Reshaping a nanobody against a bacterial RibD domain protein

The target, a bacterial RibD domain-containing protein: MSRVVCHQSTSLDGFSAGPEQTLDTPMGTGDVRRLHQWMFRADEPGHEADAAWRAGLLGPIGAVVMGRNMFGPVRGAWPDESWRGWWGEEPPYHAPVFVLTHHERAPLETTGTTFHFVTEGFDAAFARAREAAGDGDVRIAGGASTVRQALERDLVDDLFLDVSPFLLGAGERLFDGLTGFTLTPVEVVHSPLATHVHYSR

The starting nanobody: EVQLVESGGGLVQPGGSLRLSCTASGMGNFPYNMGWYRQAPGNQRELAATIDSSGSPNYADSVKGRFTISRDKNTVYLQMNSLKPEDTAVYYCHLLLNLGLGPFYLYWGQGTQVTVSS

Structure prediction before any mutation:
């Protein structure tokens, strides 16, 4: 059965990005690189749990839903028609990607991945993603606003959370404004750099 | 941590050429894109050229046909020909570190001045 999968890294105080995300600081300001030190340093001695966790997150993808800022740094109208997203010609998804935006744009085809720009909101993007995925999984990629929309609709079947042991203090609080949580922890591992939890339906 | 070292800026007359270089270190085994952004006085930083991990270039319309970006392992070059006064700017080496399915990080060099004047 197709599942809805979400993976997010946060600070201990729950932020998945810093404030003021721009082209110069797409993850925001502050000590944001600490959110992903567990990935950067996974190949170092003593970090084998991080490496195994990282490898396990590369499962098959049927379709992706993401927010505008995860595709590119610019809000509003599309100022550079040649911009092909952060990943260039070979994005890692190899599946259709549905980008939430308020501004229409023709689909962007890259090697193995087509980006569709959806102006009708989360429900429309998710419906298209689920249809395109068929029996494959739908990934809720981020940022925080997109993840919150999936969670408030109780759509996520698998939540993978990496919690780094530092306080960011400001930014995009991943679970802001949400209540209620029905998923059960089914795996917890840790390293010097993070606690990793898999919550499942 | 990623470090970027730029060189090659300077003063040149209109119609002249310059070649910028940038050498990167600290990327580990992650794929990365590199490129050049520029910032003229009073303006926002803007794209000039990028080159992805497969060697595919992308150019701003304002420099197409005059600038050529190329890559040799962890060093990228920007060949700037037919330079105009409006190309005067600080040129910043740029690296996008790609962590796979989600997060990525941008790194910037300290900048190198290019001045085109008679």

The site spans a helical stretch of the target (R33, H36, M39, F40) and loops carrying P26, W86 and W87. The nanobody's CDR3 lies across these, while its framework meets target L23 and D24. Numbering is sequential along each chain, not by an antibody scheme.

All structures and binding changes here are computed, not measured. Each step is compared with the parent sequence, the best design so far, and replacements are always in the nanobody.

Step 1. What do L96V and L106I do? Both leucines rest on target W86, and L106 also meets target P26 and R33.

Result: The pair is predicted to be neutral and is not kept. The R33 hydrogen bond goes, but both side chains still reach W86, suggesting some tolerance of hydrophobic shape.

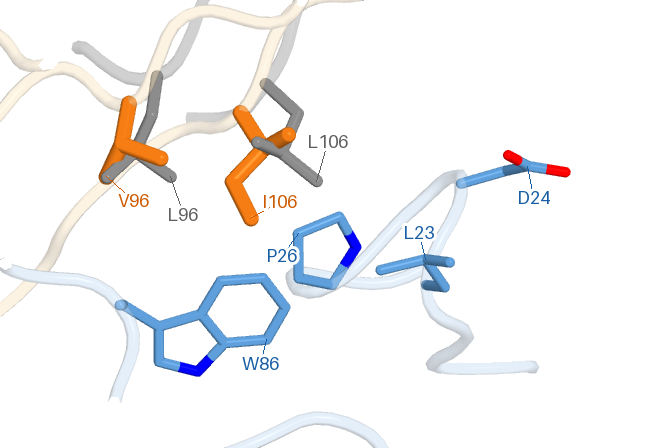
L96V and L106I near target P26 and W86, with old side chains gray, new ones orange and target residues blue. These views use one predicted model apiece and draw its polar contacts as dashes; the description keeps to bonds found in a majority of the models.

Step 2. What about N33S and Y59H? N33 hydrogen-bonds to the backbone of target W86, and Y59 grazes target S82.

Result: Predicted affinity hardly moves, and the parent sequence stays. S33 only brushes W86 and H59 makes no lasting contact, so that bond seems dispensable.

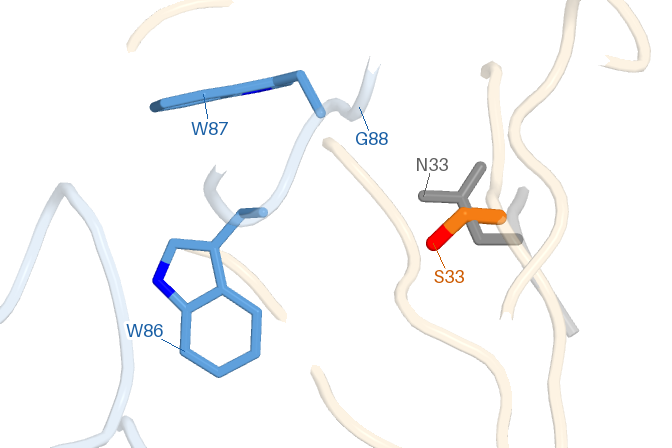
N33S beside target W86, W87 and G88.

Step 3. How do N98P and P103Y fare? N98 skims target W87, while P103 sits against target H36 and M39.

Result: They are predicted to stabilize the complex, and both are kept. P98 settles on W87. Y103 retains proline's partners and reaches target H7, hydrogen-bonding to its backbone. The larger ring may fill spare room while P98 stiffens the loop, though their shares cannot be separated.

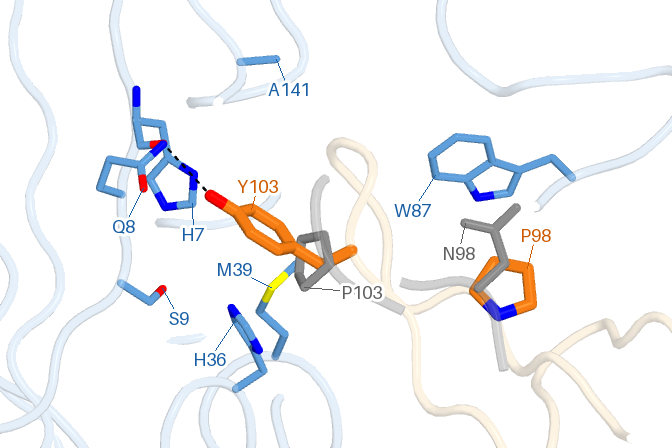
N98P and P103Y among target H7, H36, M39 and W87.

Step 4. What follows from N33V, Y59T, L101W and F104M? N33 and Y59 hydrogen-bond to target W87 and S82. L101 meets target M39, L57 and L58, and F104 meets target P26, W86 and W87.

Result: This variant is far less likely to bind, by the model, and is dropped. No reliable pose emerges. Tryptophan may crowd the leucine's niche, but any of the four could be responsible.

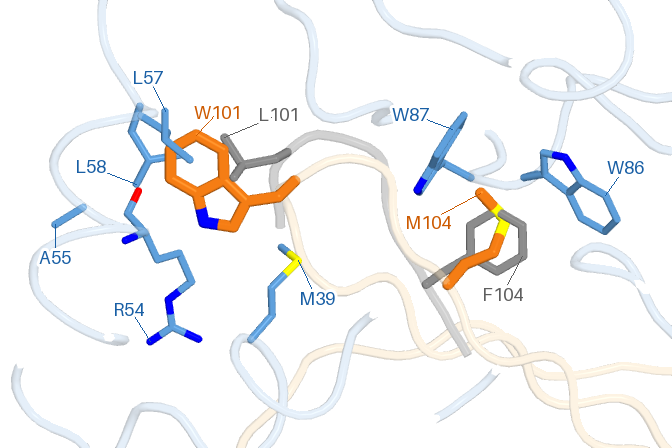
L101W and F104M, laid onto the earlier pose, near target L57, L58, W86 and W87.

Step 5. And S56N, Y105D and L106F? S56 has no stable partner, Y105 engages target R33, H36, Q37 and F40, and L106 lies on target P26 and W86.

Result: Affinity is expected to stay about level, so none is kept. N56 grazes the target, D105 hydrogen-bonds to H36, and F106 preserves leucine's contacts. The tyrosine ring appears less essential than its many partners suggest.

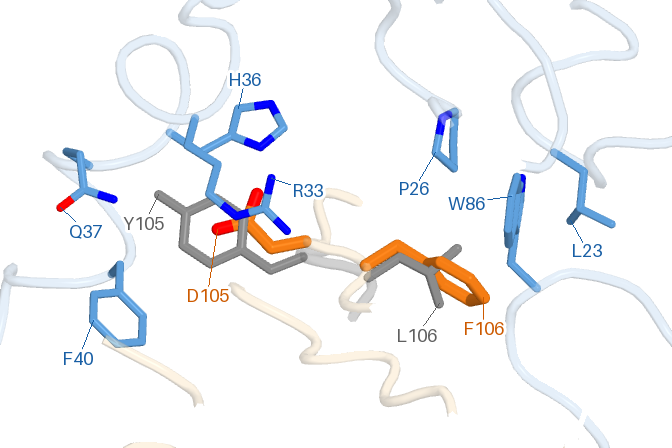
Y105D and L106F near target P26, R33, H36 and W86.

Step 6. What happens with L97I, G102D and Y105N? L97 leans on target F40, G102 lightly contacts target M70 and its surroundings, and Y105 covers the target helix.

Result: The set is predicted to be neutral and is set aside. D102 forms a salt bridge with target R139, while I97 and N105 retain only faint contacts. Gain and loss may cancel.

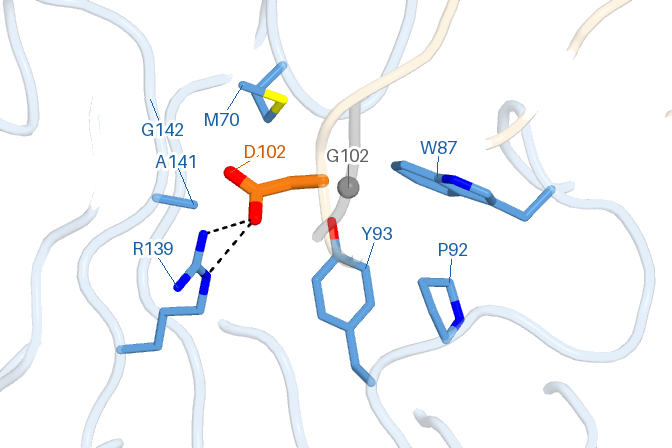
G102D near target M70, R139 and A141.

Step 7. Where do N58Y and G100E lead? N58 hydrogen-bonds to the backbone of target S82 and touches target R84, while G100 grazes target M39.

Result: The pair is expected to reduce affinity and is dropped. Y58 lies on target D80 and W83, and E100 on target L58. Hydrogen bonds to target S82 and W87 vanish, and E100 finds no salt bridge, either of which may contribute.

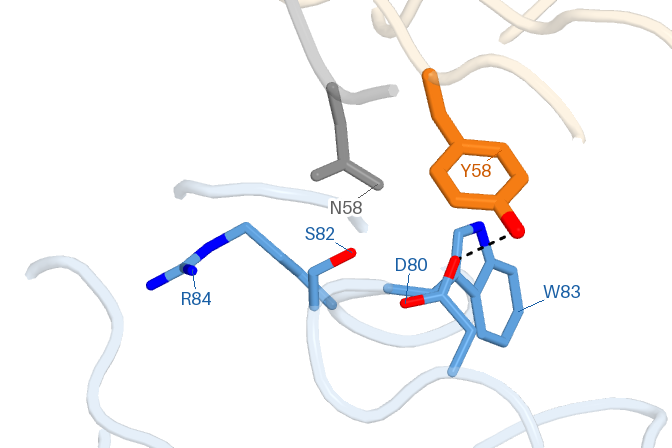
N58Y beside target D80, S82, W83 and R84.

Step 8. How about F30Y, G100E, Y105L and L106F? F30 and Y105 share target F40, G100 skims target M39, and L106 rests on target P26 and W86.

Result: Together they are expected to enhance affinity and join the parent sequence. The pose shifts, and target R54 now hydrogen-bonds to Y30 and forms a salt bridge with E100. L105 holds target R33 and F40, while F106 spreads over target T25, P26, M27 and V32. Pairing glutamate's charge may help explain the contrast with step 7, though no replacement is isolated.

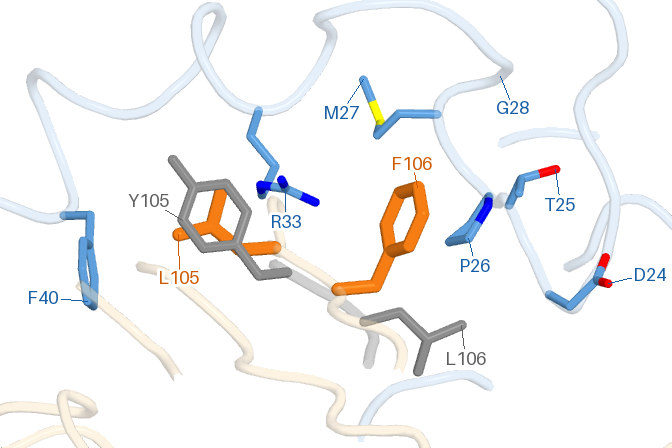
Y105L and L106F near target P26, M27, R33 and F40.

Step 9. What comes of N58Y and Y103A? N58 now lacks a steady partner, while Y103 hydrogen-bonds to target H7 and touches target H36 and M39.

Result: Predicted stability is about unchanged, and neither is adopted. A103 loses H7, while Y58 hydrogen-bonds to target D80 and leans on target W83, possibly compensating.

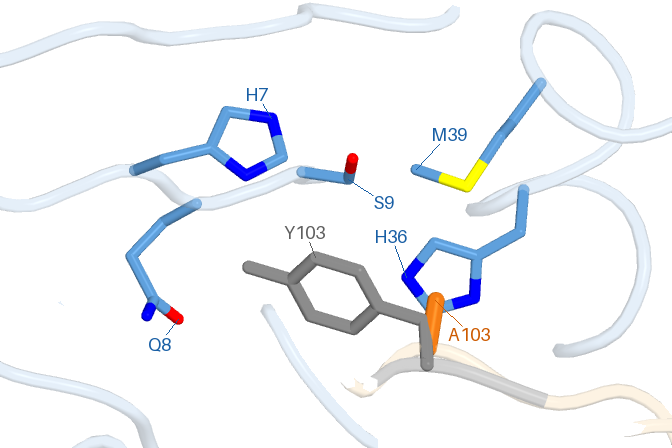
Y103A near target H7, H36 and M39.

Step 10. What if Y103A comes with L99A and E100P? L99 touches target H36, M39 and F40, E100 pairs with target R54, and Y103 reaches target H7.

Result: The trio is predicted to destabilize the complex sharply and is discarded. The pose moves, A99 keeps only F40, and the salt bridge and H7 contacts disappear. Since step 9 tolerated Y103A, lost packing and charge at 99 and 100 are the likelier causes.

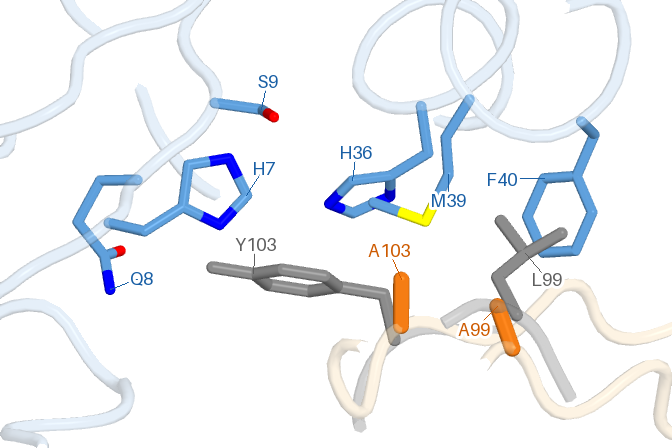
L99A and Y103A beside target H7, H36, M39 and F40.

Step 11. What do L96R, G102R, L105P and F106Y bring? L96 touches target W86, G102 skims target M70, L105 meets target R33 and F40, and F106 covers target P26.

Result: They are predicted to be strongly deleterious, leave no dependable pose, and are dropped. Arginine at 102 could repel target R139, and proline could distort CDR3, but both ideas are conjecture.

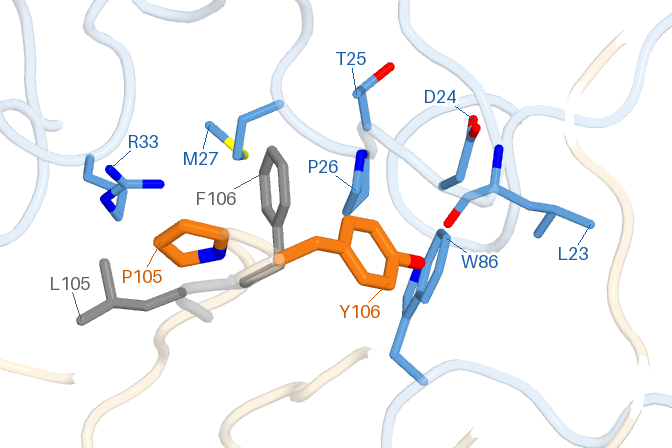
L105P and F106Y, laid onto the earlier pose, near target P26, M27 and R33.

Step 12. What about G28S, Y32P and N58Y? None of the old residues holds a lasting target contact.

Result: This variant is more likely to bind, by the model, and becomes the parent sequence. S28 reaches target F40, and Y58 again engages target D80 and W83. P32 has no steady partner but may shape CDR1, as nanobody N33 regains its bond to target W87. The credit cannot be divided.

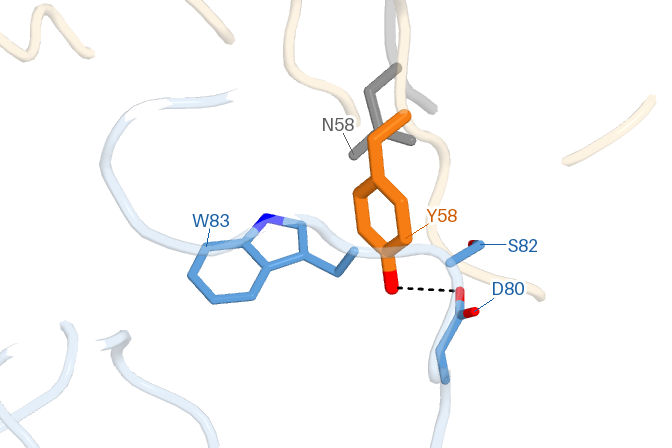
N58Y near target D80, S82 and W83.

Step 13. How do L101G, Y103R and L105I fare? L101 nestles against target H7, L57 and L58, Y103 also holds H7, and L105 contacts target R33 and F40.

Result: A steep fall in affinity is predicted, with no trustworthy pose, so the parent sequence stands. Removing the leucine side chain at 101 and adding charge nearby plausibly undoes the loop tip's fit.

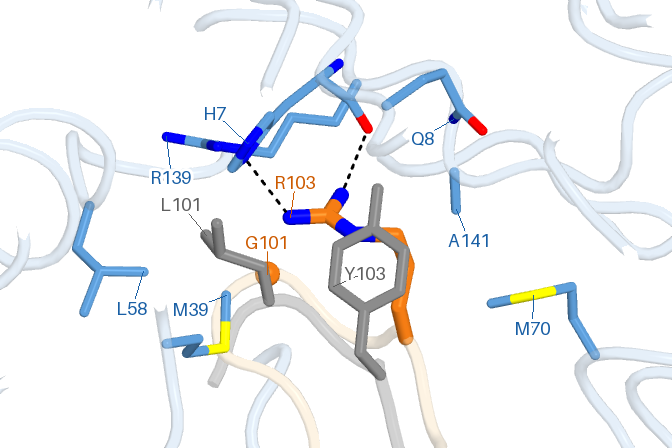
L101G and Y103R near target H7, M39, L58 and R139.

Step 14. And Y58R, L96Y, L101R and F104M? Y58 bonds to target D80, L96 and F104 share target W86, and L101 lies against target L57 and L58.

Result: These are predicted to destabilize the complex severely and are not kept. With no credible pose the cause is uncertain, though arginine seems ill suited to a leucine-lined niche near target R139.

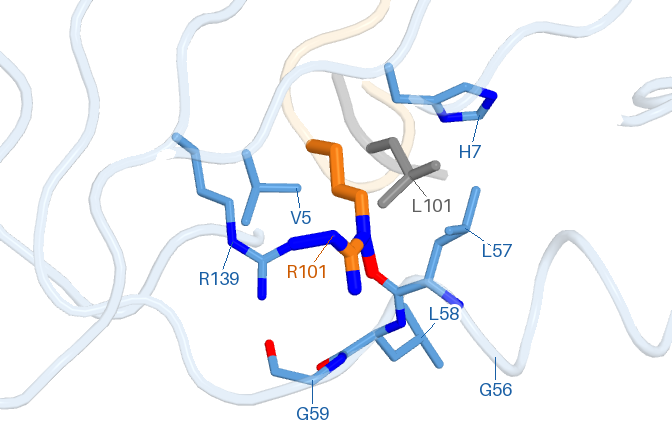
L101R among target H7, L57, L58 and R139.

Step 15. What follows from N33D and F106Y? N33 hydrogen-bonds to the backbone of target W86 and W87, while F106 rests on target P26 and W86.

Result: The pair is expected to reduce affinity greatly and is dropped. The nanobody docks differently, with D33 unpaired and Y106 against target R54. A charge facing backbone carbonyls, or a hydroxyl in a hydrophobic spot, could disfavor the old pose.

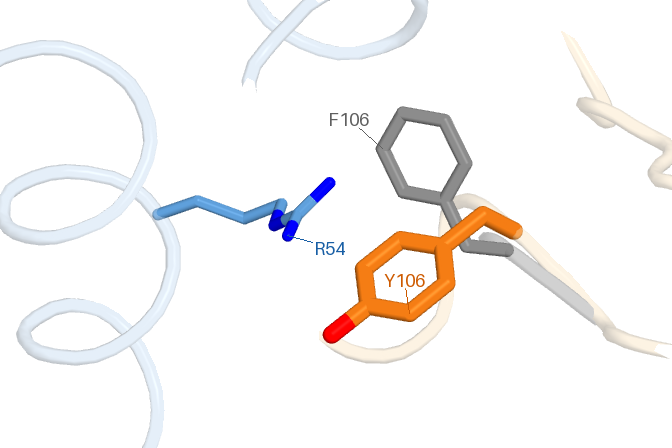
F106Y near target R54, with the old binder laid onto the new pose.

Step 16. What happens with S28R, D52I and L97I? S28 and L97 touch target F40, and D52 meets target G88 and bonds to the backbone of target E89.

Result: The set is predicted to be highly deleterious and is discarded. R28 leaves F40, I52 keeps only G88, and I97 stays on F40. Steps 1 and 3 lost the E89 bond without evident harm, so the contacts do not fully explain this drop.

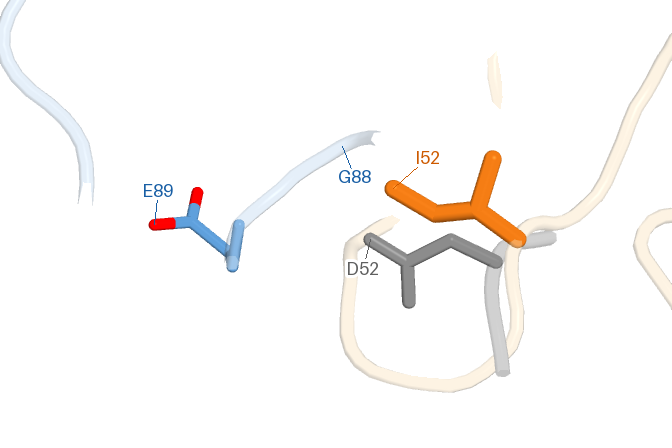
D52I beside target G88 and E89.

Step 17. Where do L97R, L105P and Y107W lead? L97 and L105 touch target F40, while L105 and Y107 contact target R33.

Result: Binding becomes much less likely, by the model, with no convincing pose, and the parent sequence stays. Charge beside F40 or a proline kink may disturb the fit against the helix.

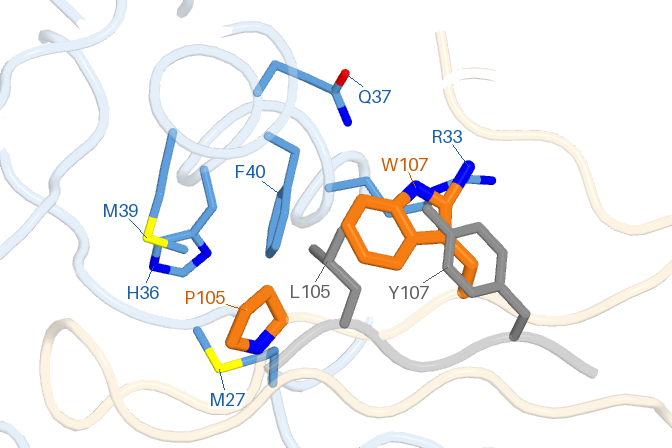
L105P and Y107W near target R33, H36 and F40.

The best design comes from step 12 and carries G28S, F30Y, Y32P, N58Y, N98P, G100E, P103Y, Y105L and L106F. It is predicted to bind far better than the start, with moderate confidence in its interface.

Its sequence: EVQLVESGGGLVQPGGSLRLSCTASGMSNYPPNMGWYRQAPGNQRELAATIDSSGSPYYADSVKGRFTISRDKNTVYLQMNSLKPEDTAVYYCHLLLPLELGYFLFYWGQGTQVTVSS

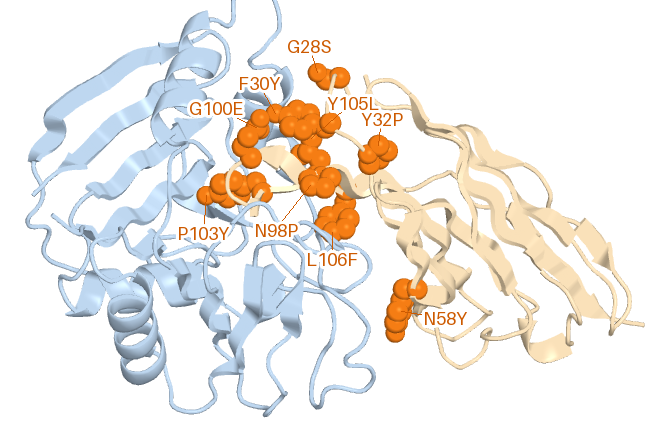
The final complex, with the target pale blue, the nanobody pale orange and changed side chains as orange spheres.

The predictions favor a largely hydrophobic CDR3. L96, P98, F104 and F106 cover target W86 and W87, while L97, L99 and L105 line target M39 and F40. L101 fits against target L57 and L58, and Y103 reaches target H7, although alanine there can be tolerated. Around this core they favor well-matched polar groups: Y30 and E100 at target R54, Y58 at target D80, an uncharged N33 at the tryptophans' backbone, and framework R45 at target D24.

They disfavor combinations that put arginine in CDR3, replace L101 or F104, strip positions 99 and 100, or introduce P105 or Y106. Every step changes several residues, so these preferences remain inferences.